# Tuning a minibinder against a DUF600 family protein

A protein surface that mixes charged, polar and oily groups poses a chemical problem: a binder must cover the oily patches while compensating each polar group it pulls away from water. Here the surface belongs to a DUF600 family protein from Pseudomonadota, and the binder is a 63-residue miniprotein. All structures and binding outcomes below are computed predictions, not laboratory measurements.

Target sequence: MSEQGTIEALHHEIGRLIVHDEAFLELPWTSLALVATMRDETTVQLHGYAYLEDGKTEAVTPRASTVAQRFVELHHAARERDPRPWKAALVQIWRSSAKVSFFFEYDDAARWKVTPLNYQTMREELRPK

Starting binder: NEDDPDEYVPRRLPNGITVLLPKPGSPPYEVSERRRERYARRYPGLSFEEQQAAFERDLAAGQ

The predicted pose of the binder on its target:
């Protein structure tokens, strides 16, 4: 009915798609982080981490194309409400509680970018707390 | 998009969406075995810390 209701449904669907994705199903993760950065209205960059039971961290991205599709839809819905929509989204998921949190960056598309120079710091920045 | 040409690979979807996914050899812990092997080939005889420093130097120089 409203863009608010559509956005909430997309948040739920994205969380569901991530936790059921083949990339994560076989990992002993306790929490996940996934970043979606919009490069333009039809180009989305994904990167993510699985934080494992043994304390190790593994860089993992969803295999299913539908996660990227839902982020594009989420961005489109946000644009209908605001001419300056978010540039990057961070999704955090906790296995034990099934909690899913979304954070949106409106100004700096590179806020959560991972590079060879920052990866150790950034993977901790992205860790669900 | 010069920041990303060697870090991500495009995957074109049927509906016209492009997904940029991390390239093999991206941040060390994701490909810890792969990155260690790559570093061993490219920067042989060095500790991991030294290999990381050499990689960072090459990246800054556009290599």
């Amino acid at each position: 009915m409203s863009e608010q209701g559509t956005i909430e449904a997309l948040h739920h669907e994205i969380g569901r798609l991530i936790v059921h994705d083949e990339a994560f199903l076989e990992l002993p993760w306790t929490s996940l982080a996934l970043v979606a950065t919009m490069r333009d209205e039809t180009t989305v960059q994904l990167h993510g981490y699985a934080y494992l039971e043994d304390g190790k961290t593994e860089a993992v991205t969803p295999r299913a194309s539908t996660v990227a599709q839902r982020f594009v839809e989420l961005h489109h819905a946000a644009r209908e409400r605001d001419p300056r929509p978010w540039k990057a989204a961070l999704v955090q998921i906790w296995r034990s509680s099934a909690k899913v949190s979304f954070f949106f960056e409106y100004d700096d598309a590179a806020r959560w970018k991972v590079t060879p120079l920052n990866y150790q710091t950034m993977r901790e920045e992205l860790r669900p707390k | 998009n010069e920041d990303d040409p060697d870090e991500y690979v495009p995957r074109r979807l049927p509906n016209g969406i492009t997904v940029l996914l991390p390239k093999p050899g991206s941040p060390p812990y994701e490909v810890s075995e792969r990155r260690r092997e790559r570093y061993a080939r490219r920067y042989p005889g060095l500790s991991f810390e030294e290999q990381q420093a050499a990689f960072e130097r090459d990246l800054a120089a556009g290599q």

Each design makes substitutions in the reference, the best binder so far, and is compared with it. The first reference is the starting binder, which cannot be placed reliably on the target.

## Design 1

What change in predicted affinity results from G16->T?

Prediction: Affinity falls. The substitution adds a branched side chain to the binder's second strand. Neither version has a dependable pose, so contacts cannot explain the loss.

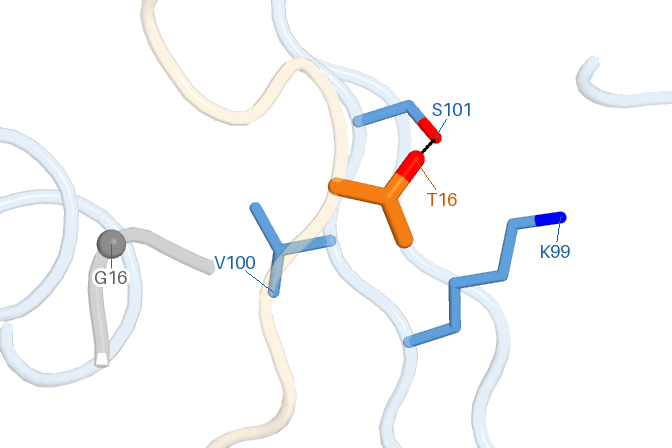
G16->T near target K99, V100 and S101, with the old binder overlaid on the new pose, the old side chain gray, the new one orange and target residues blue. Only one of the repeated predictions is pictured each time, with dashes for its possible hydrogen bonds; only those that persist from model to model count as bonds in the text.

## Design 2

Is binding impaired by R11->P with L59->P?

Prediction: Yes, it is impaired. These positions lie in the binder's first strand and second helix, and its placement remains uncertain. Proline lacks a backbone NH and could disturb either element.

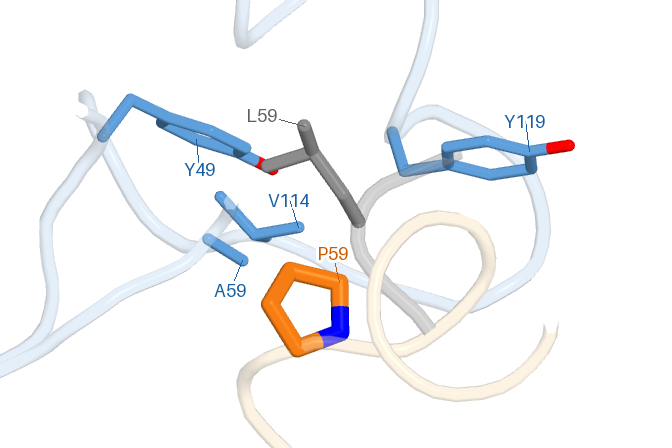
L59->P with target Y49, A59, V114 and Y119, the old binder overlaid on the new pose.

## Design 3

Does combining L21->H and R34->Y enhance binding to the target?

Prediction: Yes, it enhances binding, and this becomes the reference. A credible pose emerges: H21, on the binder's second strand, hydrogen-bonds to target T61, while Y34, on its first helix, rests against target L27, P28 and L52. Either new ring could be helping to seat the binder.

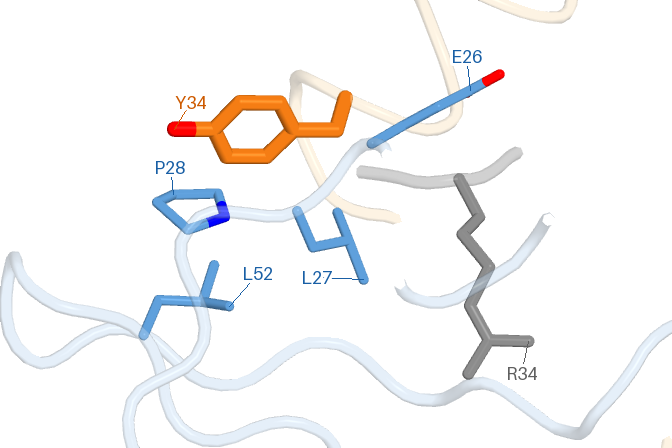
R34->Y with target E26, L27, P28 and L52, the old binder overlaid on the new pose.

## Design 4

Does S32->T reduce the binder's affinity for the target?

Prediction: No, it raises affinity greatly, and T32 is carried forward. In this binder loop, S32 hydrogen-bonds to target E58, whereas T32 has no lasting partner. Binder V19 also leaves target V44, and binder P28 leaves target Y49 and P116. These losses do not explain the improvement.

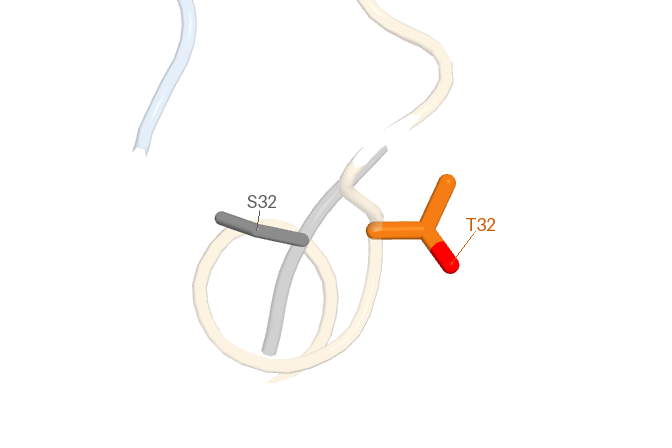
S32->T, the old binder overlaid on the new pose, with no target residue near enough to draw.

## Design 5

What are V19->L and R38->K together likely to do to binding?

Prediction: They likely diminish it sharply. On the binder's second strand, L19 meets target L46 and A68 just as valine does, and helix position 38 only grazes the target either way. Elsewhere, binder H21 trades its hydrogen bond to target T61 for packing, and binder L13 leaves target Q69. The larger leucine may shift the strands, but its effect is not isolated.

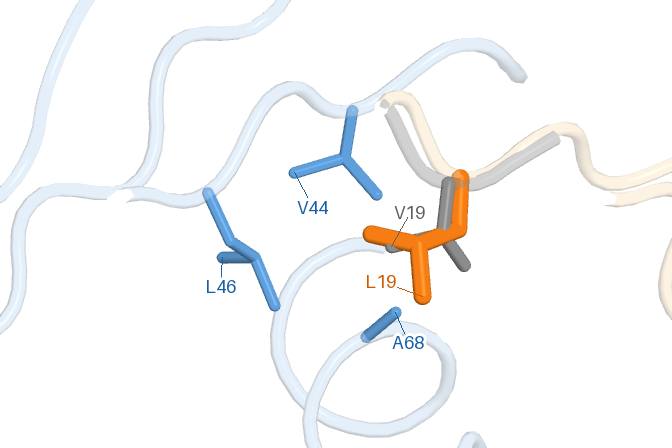
V19->L beside target V44, L46 and A68.

## Design 6

Would you expect P27->Y with R35->Q to destabilise the complex?

Prediction: Yes, the complex is likely destabilised. Binder loop position 27 shifts from target T115 and P116 to P116 and Y119. On the binder's first helix, Q35 gives up arginine's salt bridge to target E58 and hydrogen bond to the A59 backbone. New salt bridges to target E22 and E26 apparently do not compensate, and either substitution could be responsible.

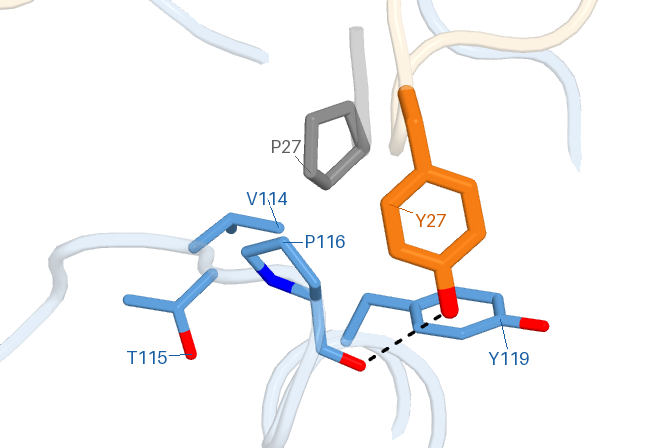
P27->Y beside target V114, T115, P116 and Y119.

## Design 7

How does predicted affinity change with H21->Q?

Prediction: It falls steeply. Binder Q21 keeps the hydrogen bond to target T61 and adds another to the backbone of target P62. The loss despite this extra bonding suggests that a ring's shape matters more at this strand position.

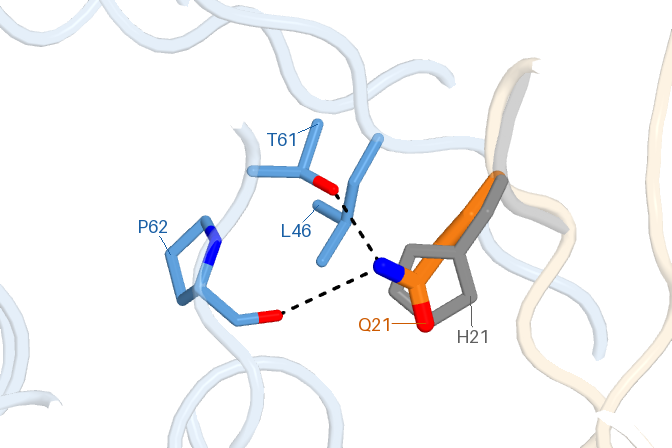
H21->Q beside target L46, T61 and P62.

## Design 8

Is binding impaired by H21->F, Y34->R and R35->Q together?

Prediction: Not at all; it is enhanced, and all three enter the reference. Binder F21 lies against target T61, keeping a ring but no hydrogen bond. The restored binder R34 forms salt bridges with target D54 and E58, while binder Q35 packs against E58 and holds the target A59 backbone. Arginine 34 may take over charge pairing from position 35, though no single substitution can be credited.

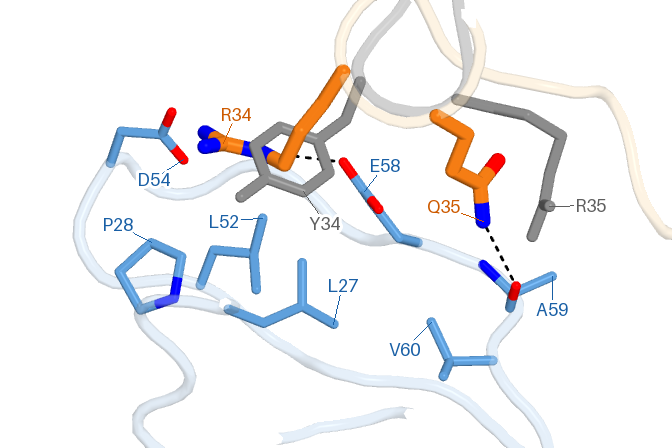
Y34->R and R35->Q with target L27, L52, D54, E58 and A59.

## Design 9

Does P27->Y alone enhance binding?

Prediction: No, binding is essentially unaltered, and the reference keeps proline. Binder P27 sits against target P116, while Y27 only brushes target V114. The proline's contact therefore seems dispensable.

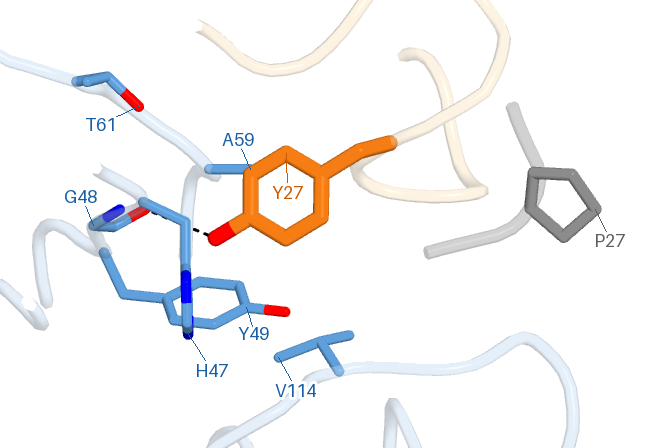
P27->Y with target H47, Y49, A59 and V114, the old binder overlaid on the new pose.

## Design 10

Do F21->S and R42->Y together reduce affinity?

Prediction: Yes, they reduce it severely, and the pose becomes unreliable. The binder loses both the strand ring that covers target T61 and the helix charge that pairs with target E22. Either loss could be decisive.

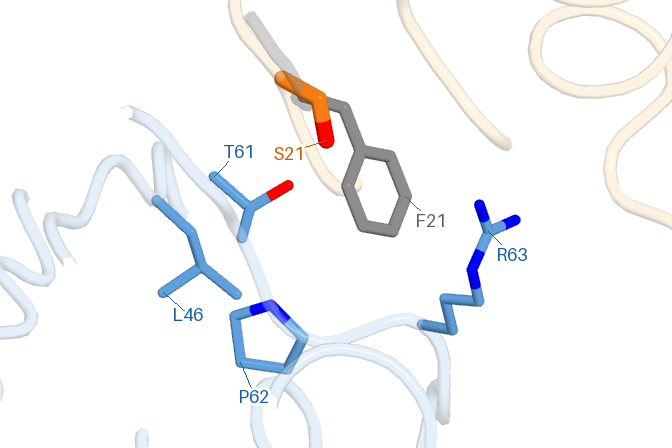
F21->S beside target L46, T61, P62 and R63.

## Design 11

What is E30->N with D58->E likely to do to binding?

Prediction: It likely diminishes binding. Binder loop residue E30 hydrogen-bonds to target Y119, whereas the shorter, neutral N30 merely skims target R123. On the binder's second helix, position 58 loses a marginal contact with target R63.

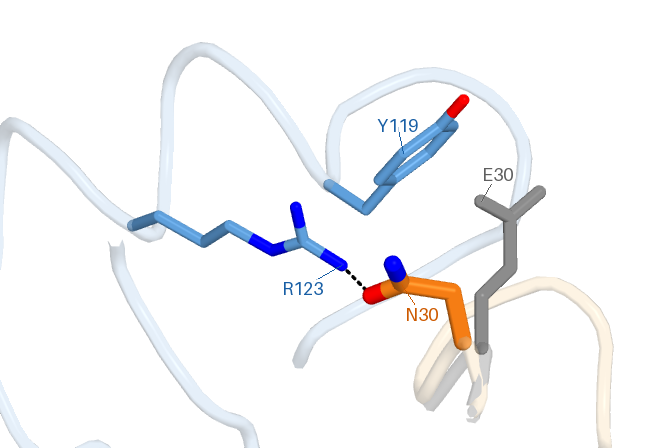
E30->N beside target Y119 and R123.

## Design 12

Would you expect D58->E alone to destabilise the complex?

Prediction: No, stability likely stays about the same, and the reference is retained. The faint contact between binder D58 and target R63 disappears at little apparent cost. This points to E30->N as the harmful substitution in design 11.

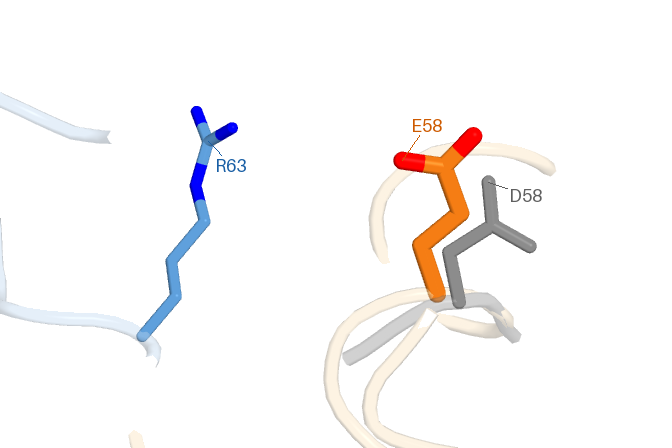
D58->E near target R63.

## Design 13

What happens to predicted affinity with R11->H and L20->T?

Prediction: It drops sharply, and no trustworthy pose remains. In the reference, binder R11 hydrogen-bonds to target S65 and the R63 backbone. Binder L20 packs against target R39, T43 and Q45, and its backbone pairs with target V44 and L46. Histidine may lack the reach, or threonine may cover the target strand too poorly.

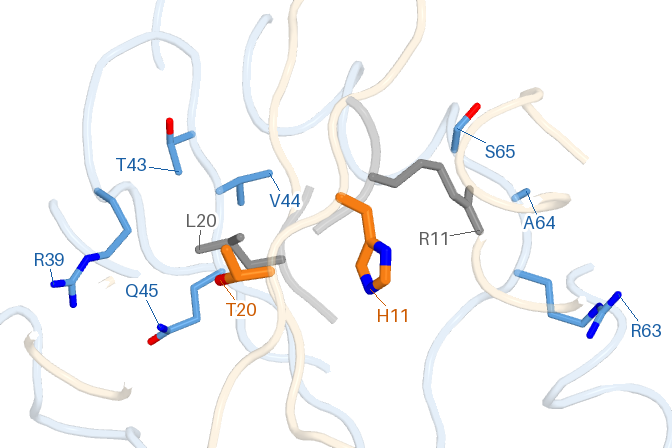
L20->T and R11->H with target R39, T43, V44, Q45, R63 and S65.

## Design 14

Is binding impaired by L13->Q, F21->Q and R34->A together?

Prediction: Yes, it is badly impaired. On the binder's strands, Q13 keeps leucine's contact with target S65 but loses Q69, and Q21 meets target T61 without a ring. Binder A34 cannot form the salt bridges to target D54 and E58. Any of these may contribute, and the loss of the ring echoes design 7.

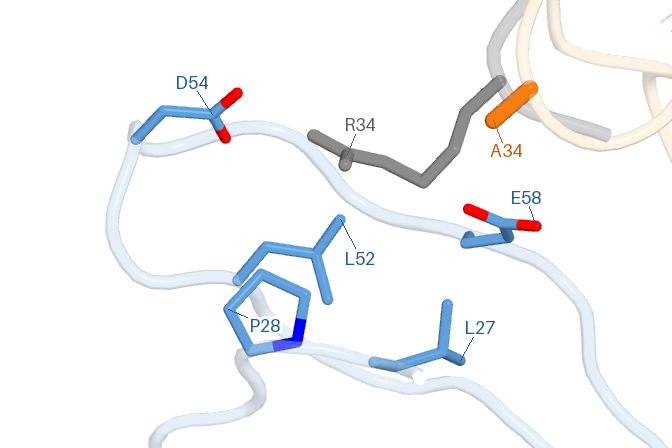
R34->A with target L27, P28, L52, D54 and E58.

## Design 15

Does the P28->M variant enhance binding?

Prediction: Yes, it enhances binding and becomes the reference. Binder M28 loses proline's backbone hydrogen bond to target Y49, but still covers target V114, T115 and P116 and now reaches Y119. A long, flexible, nonpolar side chain probably fits this largely oily patch better. In the same binder loop, E30 gains a salt bridge to target R123.

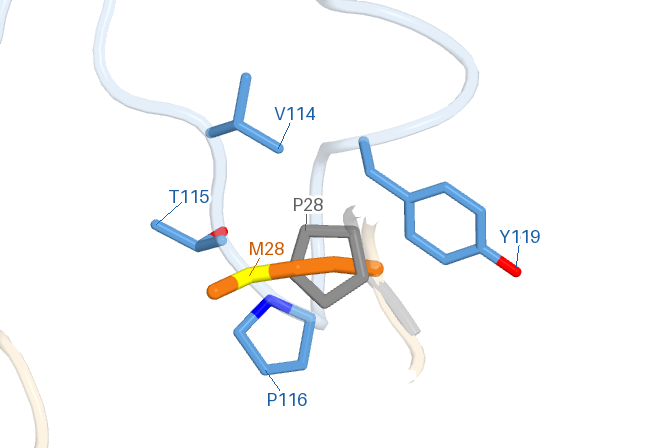
P28->M beside target V114, T115, P116 and Y119.

## Design 16

Does V19->Y reduce the binder's affinity?

Prediction: Yes, it reduces affinity greatly. Binder Y19 retains target L46 and A68 and adds T61, S65 and a hydrogen bond to the P62 backbone. Meanwhile, binder M28 loses target T115, P116 and Y119. Extra bulk on the strand may reposition the binder at the loop's expense.

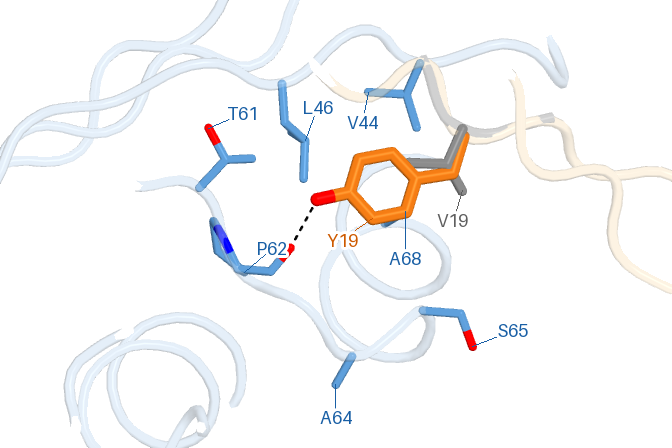
V19->Y with target L46, T61, P62, S65 and A68.

## Design 17

What is Y29->R likely to do to binding?

Prediction: It likely diminishes binding, so tyrosine stays. Binder loop residue Y29 spans target H47, A59 and V114, while R29 keeps only A59. A broad ring probably covers this surface better than a slender, charged chain.

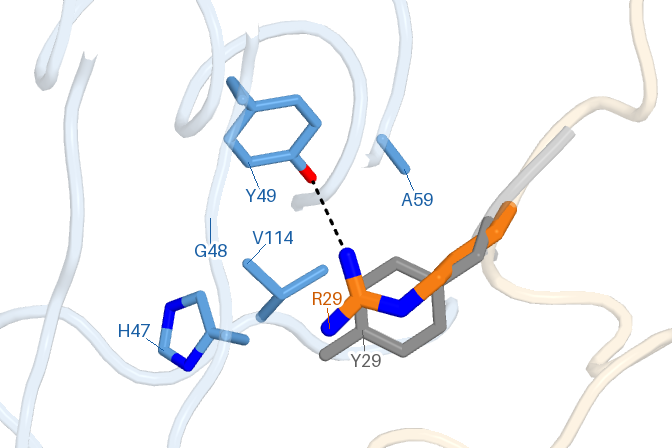
Y29->R with target H47, Y49, A59 and V114.

## What this target wants from a binder

Design 15 is the best overall, with a confidently modelled interface and predicted binding far better than the start. It carries L21->F, P28->M, S32->T and R35->Q.

Final binder: NEDDPDEYVPRRLPNGITVLFPKPGSPMYEVTERQRERYARRYPGLSFEEQQAAFERDLAAGQ

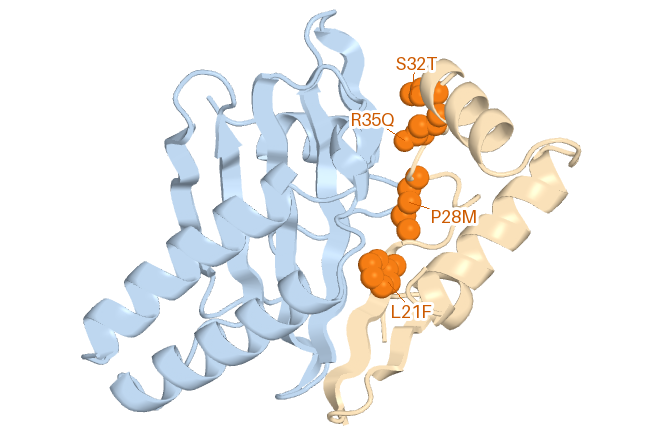
The final complex, with the target pale blue, the binder pale orange and side chains that differ from the start as orange spheres.

The predictions favor a binder strand whose T18 and L20 pair backbone to backbone with target T42, V44 and L46. Along it, they favor a compact valine at 19 against target L46 and A68, and a ring at 21 against target T61.

In the binder's loop, they favor methionine at 28 over target V114, P116 and Y119, an aromatic at 29, and glutamate at 30 reaching target Y119 and R123. Threonine is strongly preferred to serine at 32. It hydrogen-bonds to target E58 in the final model, although its original benefit remains unexplained.

On the binder's first helix, the favored design sets R34 against target D54 and E58, Q35 against target E58 and A59, and R41 and R42 against target E26 and E22. None of these binder positions is tested alone.

The predictions argue against enlarging binder position 19, replacing the rings at 21 or 29 with polar chains, and exchanging E30 for a shorter, neutral residue. They also caution against judging a substitution by its added contacts, since both Q21 and Y19 add a hydrogen bond yet sharply lower predicted affinity.